Changes to a nanobody against a DUF5318 domain-containing protein

The surface covered by the nanobody combined strands, rich in aromatic side chains, with neighbouring loops and helices bearing histidines and acidic groups. It belonged to a DUF5318 domain-containing protein from Actinomycetota, possibly just one domain of it. All structures and effects on binding here were a prediction model's plausible guesses, and none was measured.

Target sequence: MFMRRRLGWLSALSITGDDGETIGGVIDHRLSRRVVINEYRRGRLRRDQVCDAHPDLMRAARNFGDETQVRCPICQEDNVVLVTYVFGPRLPHHGRCITRPHELEEFRQLAQREAVHAQGYDSLYTAYVVEACRSCKWHHLLRSLPLMEPSNVPEREPARRKQSHR

Starting nanobody: QVQLQESGGGLVQAGGSLRLSCAASGNIVGIFNTGWYRQAPGKEREFVASIIVDGNTNYADSVKGRFTISRDNAKNTVYLQMNSLKPEDTAVYYCAVGRRLPGFRASDMNYWGQGTQVTVSS

Backbone model:
């Protein structure tokens, strides 16, 4: 409940917030986003180089995009939406688009089983949150979430040592 | 303007190793997804390896365990270390960069190098 809001998955503030704060395993790409936008505004990137969302992403944005109140930084005529993909073994090479919030938790549980069997300590599955503008095709990766890291799996669920997820 | 230049290709015997380099103009390696693709004569271009802006790497099953993609953001350069080479690895290898996620498909890439030939003899 409270932890979902601290992850900043769908918050407009987390898209344009002043800090690049990382929350518990989430990799924040907002600095990279700012760099790309600035390169466009300075004329070092053309509009067709930043408004180049793949047609598959555009279809996902129209059908499953989570609305935000963040205006597209390029066209400023529409708000961006958020689309989440999961990549990992036995998934399509273009990833699996998340259409329901519960699917993400299912992948987290699958990643836990796969990490144990693979003896790996890195996540086998990663969720990517991407913003997209349905009008001009601006897009950018906002968050990477390793769905399972072996070092973060407690022996039992109520692990007191890592209870503060800020 | 973004330009990519591959180097390090050549002729090598099976079991050997090669290291490919891709030098990019501009400051893009740390802010774009980067990948290696290859094309053998008469075949379609196929994905080999990628490194996404978050540092996550991905490999085609046919090269997993033998090839390693890496990058040096300060030098704006991406590498492909190829070990235990096989004759079926013979192809022209292309460096590519793009902003599209998921970054595995050739259609996800905006900029392509000219390619470097890798030939693995029996």
């Amino acid at each position: 409940m409270f932890m979902r809001r601290r992850l900043g998955w769908l918050s407009a503030l987390s898209i344009t917030g002043d800090d690049g704060e990382t929350i518990g395993g989430v990799i924040d790409h907002r600095l990279s986003r700012r760099v790309v936008i600035n390169e466009y505004r300075r004329g070092r990137l053309r509009r067709d180089q930043v408004c180049d969302a793949h047609p598959d992403l555009m279809r996902a944005a129209r059908n499953f995009g989570d609305e935000t109140q963040v205006r597209c930084p390029i066209c400023q005529e529409d708000n961006v939406v958020l689309v989440t993909y999961v990549f990992g073994p036995r998934l399509p090479h273009h990833g699996r688009c998340i259409t329901r919030p519960h699917e993400l938790e299912e992948f987290r549980q699958l990643a836990q089983r796969e990490a144990v069997h693979a003896q790996g300590y890195d996540s086998l599955y990663t969720a990517y949150v991407v913003e997209a503008c349905r009008s001009c095709k601006w897009h950018h990766l906002l968050r990477s979430l390793p769905l399972m890291e072996p070092s973060n799996v407690p022996e039992r669920e109520p692990a007191r040592r890592k209870q503060s997820h800020r | 303007q973004v330009q990519l230049q591959e180097s390090g290709g050549g002729l090598v015997q099976a079991g050997g190793s090669l290291r490919l380099s891709c030098a990019a103009s501009g400051n893009i390696v740390g802010i774009f997804n980067t990948g290696w693709y290859r094309q053998a004569p008469g075949k379609e271009r196929e994905f080999v390896a990628s490194i996404i802006v978050d540092g996550n790497t991905n490999y085609a099953d046919s090269v997993k365990g033998r090839f390693t993609i890496s990058r040096d953001n300060a030098k704006n350069t991406v590498y492909l270390q190829m070990n235990s080479l096989k004759p079926e690895d013979t192809a022209v290898y292309y460096c590519a960069v793009g902003r599209r996620l998921p970054g595995f498909r050739a259609s996800d890439m905006n900029y392509w190098g000219q390619g470097t030939q890798v030939t693995v003899s029996s």

Residues were numbered sequentially along each chain, not by an antibody scheme. Every step changed the binder and was compared with the baseline, the best design up to that point.

Step 1. Arg100Met/Asn110Lys, both in CDR3, had a negative predicted effect. Binder Arg100 had hydrogen-bonded to the backbone of target Asp52 and rested against His54, while binder Asn110 also bonded to Asp52. Methionine instead lay against target His139, and lysine reached the backbone of target Asp48. Giving up the polar hold on Asp52 may have been the cost. The starting design remained the baseline.

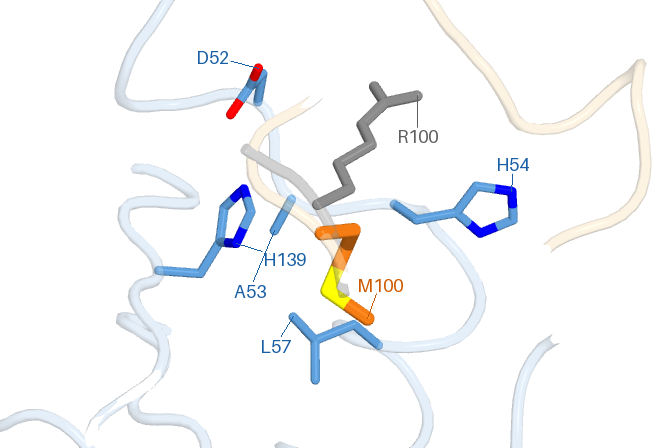
Arg100Met near target Asp52, His54 and His139, with the old side chain gray, the new one orange and target residues blue. Here and below, any dashes link polar atoms that lie close in one sampled model; the text goes by what most predictions agree on, which may be fewer bonds.

Step 2. With Arg99Thr/Phe104Leu in CDR3, predicted affinity fell sharply. Binder Arg99 had formed a salt bridge with target Asp52 and bonded to the backbones of Val50 and His139, and binder Phe104 had touched target His93. Threonine lacks arginine's reach and charge, but the variant could not be placed reliably, so its contacts were unknown. The pair was dropped.

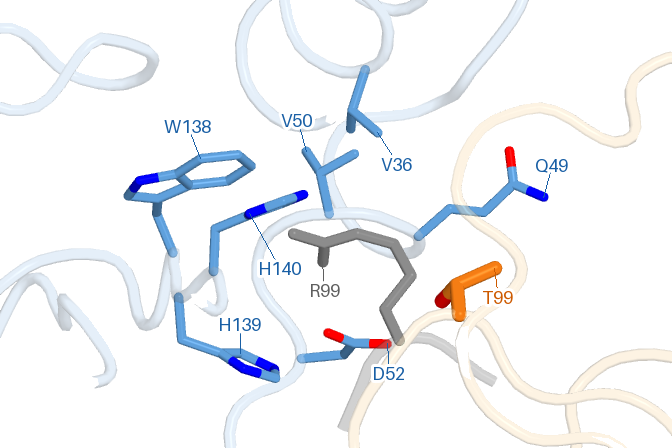
Arg99Thr beside target Val50, Asp52 and His139.

Step 3. Val29Ala/Asn56Arg was predicted to be very helpful. In CDR1, Ala29 settled against target Val35, where the larger valine had found no steady partner. In CDR2, position 56 traded a hydrogen bond to target Tyr128 for packing on Phe87, an aromatic surface that can suit arginine. The binder also shifted: its Gly30 backbone bonded to target Ser32 and its Phe32 met target Tyr128, while its Arg99 lost the salt bridge. The gain may have come from this overall reseating, and neither change could be credited alone. Both entered the baseline.

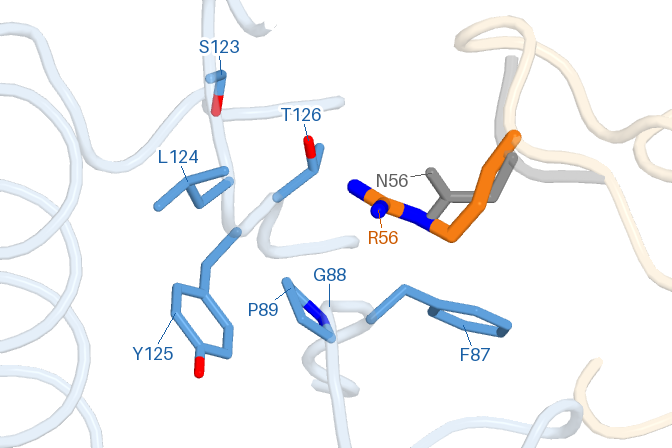
Asn56Arg near target Phe87, Leu124 and Thr126, with the old binder laid onto the new pose.

Step 4. Gly30Asp/Asp108Ser was predicted to be very harmful. Binder Gly30 in CDR1 had bonded through its backbone to target Ser32, and Asp108 in CDR3 to target His54. A side chain at 30 might have crowded that approach, and serine might have fallen short of the histidine, but no dependable pose emerged to test either idea. The baseline stood.

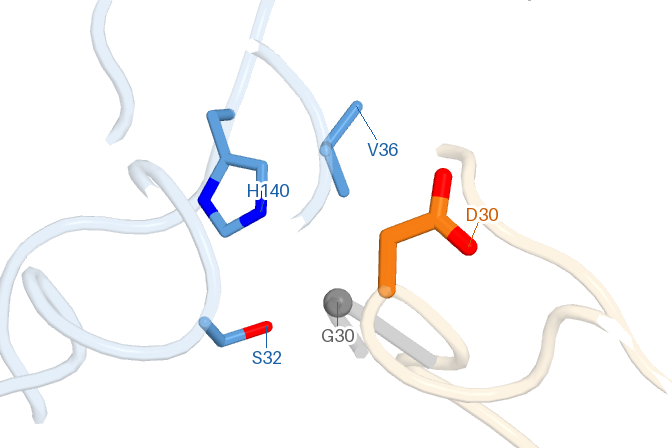
Gly30Asp beside target Ser32, Val36 and His140.

Step 5. The predicted effect of Leu101Arg/Phe104Leu, in CDR3, was strongly negative. Binder Leu101 had nestled against target Tyr85, Tyr128 and Val130. Arginine kept Val130 but left the tyrosines for His54 and His139, suggesting that a charged group suited this hydrophobic patch poorly. Binder Leu104 still touched target Phe87 and His93 and gained a backbone bond to the latter, though it lost His94. Neither change was kept.

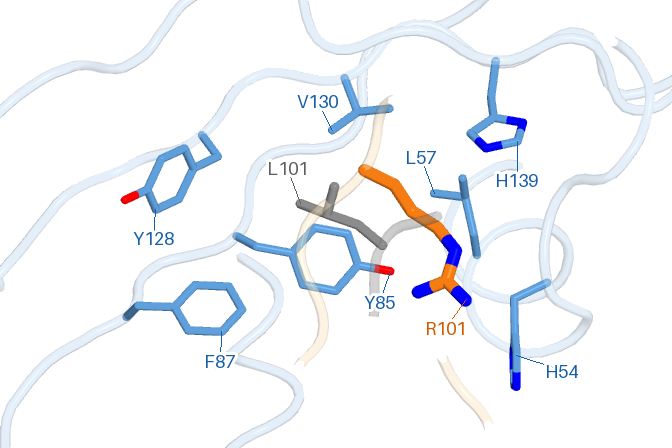
Leu101Arg among target His54, Tyr85, Tyr128, Val130 and His139.

Step 6. Arg56Ile/Phe104Gly was predicted to be harmless, with no real gain. Isoleucine in CDR2 gave up target Phe87 and only grazed Thr126 and Tyr128. Glycine in CDR3 barely reached target His93, where phenylalanine had also covered Phe87 and His94. Binder Phe47 met target His93 and binder Arg99 regained its salt bridge, perhaps compensating. Neither original side chain seemed indispensable, but the baseline retained both.

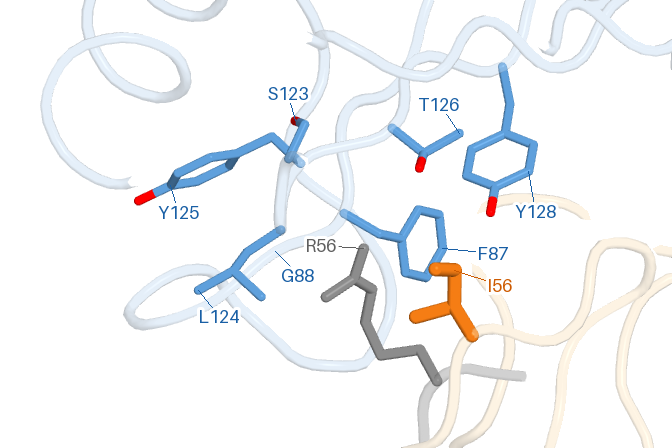
Arg56Ile near target Phe87, Thr126 and Tyr128.

Step 7. Predicted affinity fell steeply with Ala29Val/Gly30Ser in CDR1. The restored valine lost alanine's contact with target Val35, and serine merely brushed target Ser32 in place of glycine's backbone bond. The binder moved, bringing its Ile31 onto that part of the target while its Phe32 left target Tyr128 and its Arg56 left Phe87. Small residues here may have permitted the more favorable seating, and the baseline kept them.

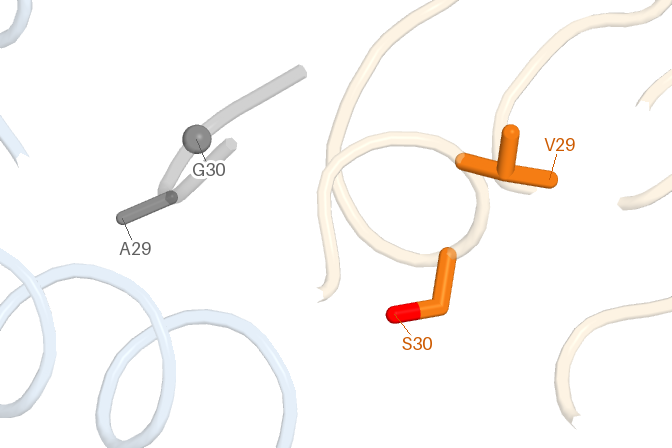
Ala29Val/Gly30Ser with the old binder laid onto the new pose and no target residue near enough to draw.

Step 8. Phe32Pro/Ile52Glu had a large negative predicted effect. Binder Phe32 in CDR1 had contacted target Phe87, Tyr128 and Leu141, and Ile52 in CDR2 had also leaned on Tyr128. Proline constrains the backbone and glutamate is costly to bury, so either could have disturbed this hydrophobic cluster, although the variant's position was too uncertain to tell. It was set aside.

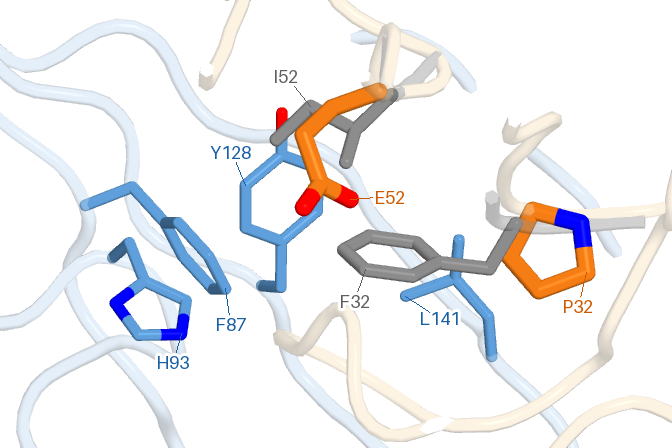
Phe32Pro/Ile52Glu laid onto the baseline pose near target Phe87, Tyr128 and Leu141.

Step 9. For Arg99Ile/Leu101Glu in CDR3, the prediction was a large fall in affinity. Position 99 made only glancing contact with target His139 before and after. Glutamate at 101 left target Tyr85 and Tyr128 and lay against Leu57, Val130 and His139, while binder Arg100 lost its bond to the backbone of target Asp52. Together with step 5, this hinted that either charge was unwelcome at 101. The baseline was unchanged.

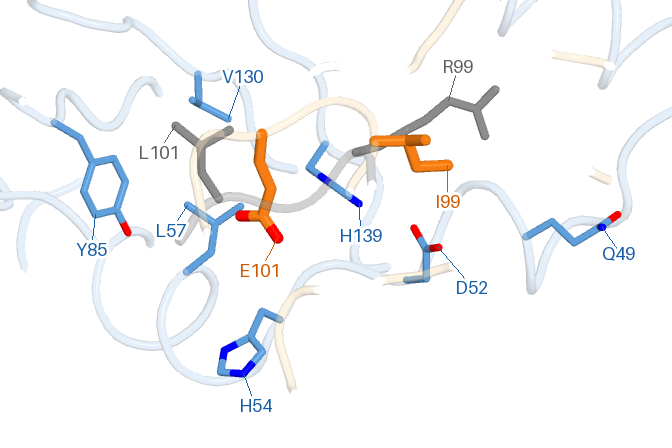
Arg99Ile/Leu101Glu near target Leu57, Tyr85, Val130 and His139.

Step 10. Phe32Ala/Arg56Thr was predicted to do great harm. Both binder residues had touched target Phe87, and Phe32 had also reached Tyr128 and Leu141. No trustworthy pose was found for the smaller replacements. Since step 6 had tolerated losing Arg56, the missing ring at 32 was the likelier cause, though this was unproven. Both were discarded.

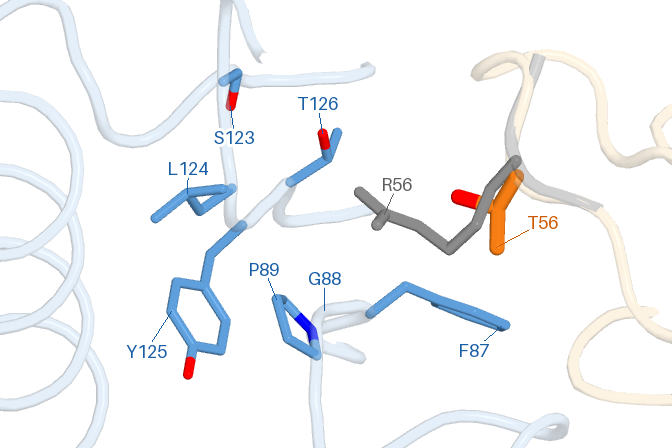
Arg56Thr laid onto the baseline pose beside target Phe87, Leu124 and Thr126.

Step 11. Under Asn27Asp/Pro102Val, predicted affinity fell a long way. Binder Asn27 in CDR1 had rested on target Glu39, so aspartate put like charges close together. Pro102 in CDR3 had fitted against target His54, Asp56, Tyr85 and His94, of which valine retained only Tyr85. Binder Leu101 also slipped off target Tyr85 and Val130. Repulsion and an altered loop shape were both plausible causes, and the pair went no further.

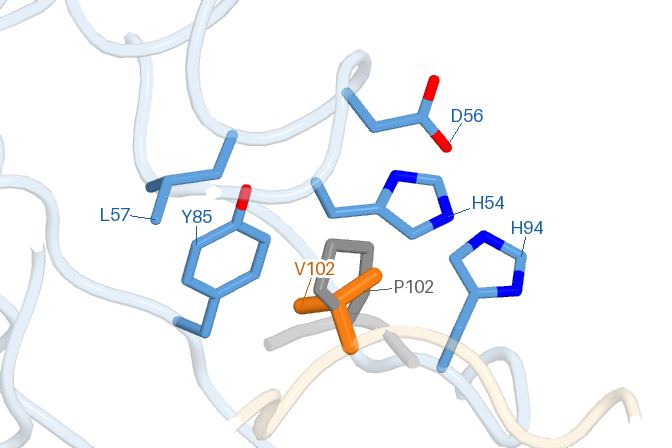
Pro102Val among target His54, Asp56, Tyr85 and His94.

Step 12. Arg99Tyr/Arg100Lys, in CDR3, was predicted to be highly harmful. Binder Arg100 had held target Asp52 by a salt bridge and a backbone bond, whereas Arg99 only skimmed target Val36 and His139. Lysine preserved the charge at 100, while tyrosine replaced a flexible cation with a neutral ring. Without a credible pose, the contacts could not explain the loss. Both arginines stayed.

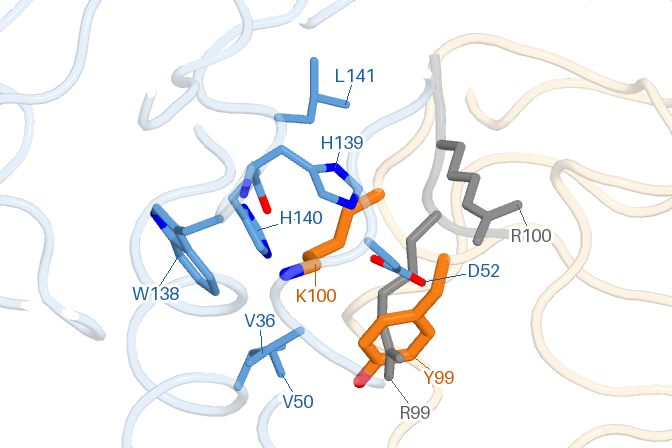
Arg99Tyr/Arg100Lys laid onto the baseline pose near target Val36, Asp52 and His139.

Step 13. The predicted effect of Asn27Asp/Gly103Asp was heavily negative, and the modelled placement was unreliable. The first change may again have set an acid against target Glu39. The second added another in CDR3, where glycine had scarcely touched target His54 but may have helped the loop turn. Neither was carried forward.

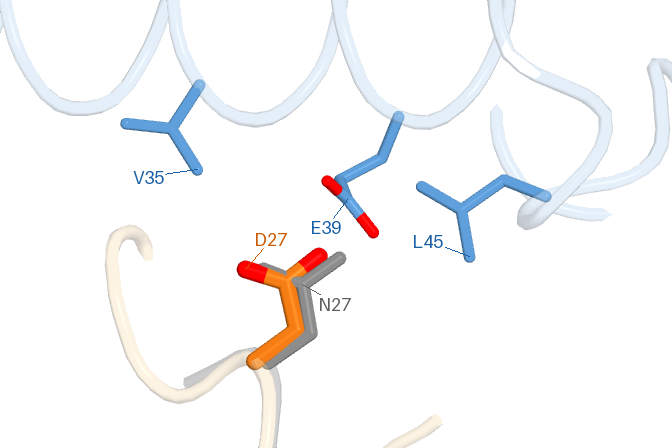
Asn27Asp laid onto the baseline pose beside target Val35, Glu39 and Leu45.

Step 14. Predicted affinity rose with Asn58Ile/Leu101Phe. In CDR2, isoleucine kept asparagine's contact with target His93 and added Phe87. In CDR3, phenylalanine retained target Tyr85, Tyr128 and Val130, also reached Phe87, and bonded through its backbone to His139. Fuller hydrophobic cover of this aromatic patch probably helped, though the two contributions could not be separated. Binder Asn27 gained bonds to target Glu39 and the Arg44 backbone, while binder Ala29, Gly30 and Phe32 lost the contacts acquired in step 3. This became the baseline.

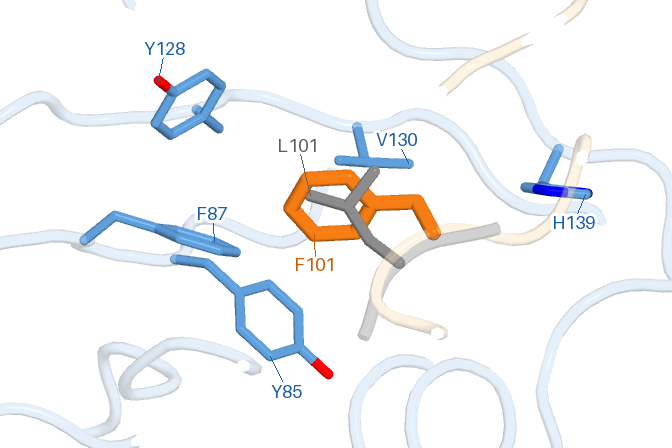
Leu101Phe among target Tyr85, Phe87, Tyr128, Val130 and His139.

Step 15. Arg99Asn/Arg100Tyr in CDR3 had a strongly negative predicted effect. Position 99 lost its backbone bond to target His139. Tyrosine at 100 lay on target His54 but gave up arginine's salt bridge and hydrogen bond to Asp52, and binder Asn27 lost its new bonds too. Removing positive charge beside the target's aspartate was a likely contributor. The baseline held.

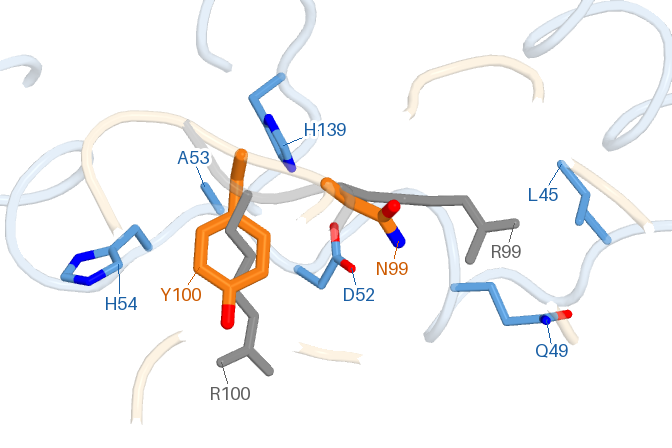
Arg99Asn/Arg100Tyr near target Asp52, His54 and His139.

Step 16. Asp54Leu/Phe104Gln was predicted to be harmful. Binder Asp54 in CDR2 had hydrogen-bonded to target Tyr128 and Ser144. Leucine spread further, onto target Ile27, Thr126 and Leu145, but could not bond to those hydroxyls. Glutamine in CDR3 left target Phe87 and made only faint contact with His93 and His94. Because glycine at 104 had been tolerated in step 6, the lost hydrogen bonds seemed the more likely cause. The pair was not adopted.

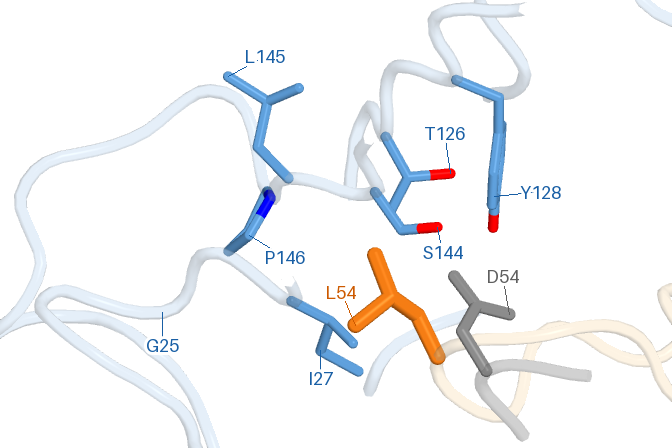
Asp54Leu beside target Ile27, Thr126, Tyr128 and Ser144.

Step 17. Val53Ile/Arg100Lys left predicted affinity about level. Isoleucine in CDR2 kept target His29 and added Leu141. Lysine in CDR3 preserved both the salt bridge and the backbone bond to target Asp52, suggesting that either cation could serve and that Tyr99 was the greater problem in step 12. The baseline was retained.

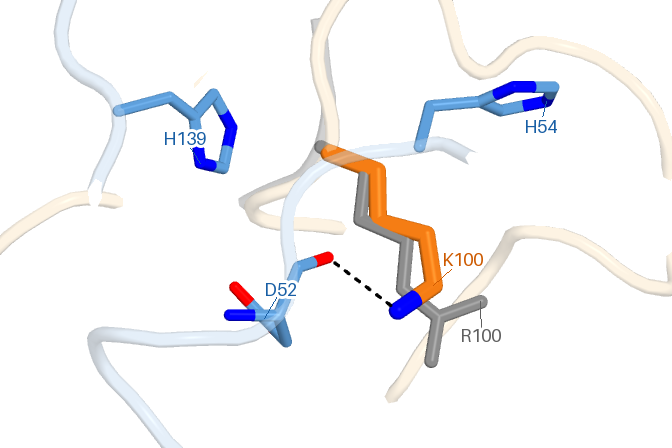
Arg100Lys beside target Asp52, His54 and His139.

The best design was that of step 14, carrying Val29Ala/Asn56Arg/Asn58Ile/Leu101Phe. Its predicted binding was far better than the start's, and its interface was modelled with confidence.

Final nanobody: QVQLQESGGGLVQAGGSLRLSCAASGNIAGIFNTGWYRQAPGKEREFVASIIVDGRTIYADSVKGRFTISRDNAKNTVYLQMNSLKPEDTAVYYCAVGRRFPGFRASDMNYWGQGTQVTVSS

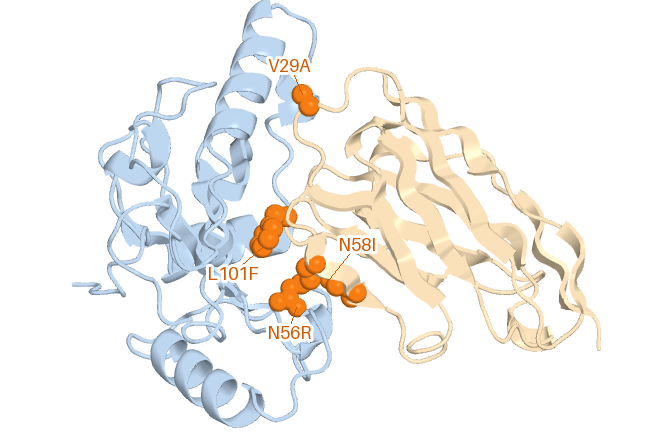
The final complex, with the target pale blue, the binder pale orange and side chains that differ from the start as orange spheres.

Overall, the predictions favored hydrophobic cover of target Tyr85, Phe87, Tyr128 and Val130. Binder Phe101 supplied it, flanked by Ile52 and Ile58, with Pro102 fitting among target His54, Tyr85 and His94. Around this core they favored matched polar groups on the binder: arginine or lysine at 100 for target Asp52, Asp54 for target Tyr128 and Ser144, neutral Asn27 for target Glu39, and Asp108 for target His54. Small residues at binder positions 29 and 30 and the ring at 32 also appeared worth keeping, as did Arg99, whose modest contacts did not explain why every variant lacking it fared badly. Binder positions 53, 56 and 104 looked more forgiving.

The predictions argued against charge at binder position 101, an acid at 27, and a neutral residue at 100, and against trading the hydrogen bonds of binder Asp54 for broader packing. Since all changes came in pairs, each of these preferences remained an inference.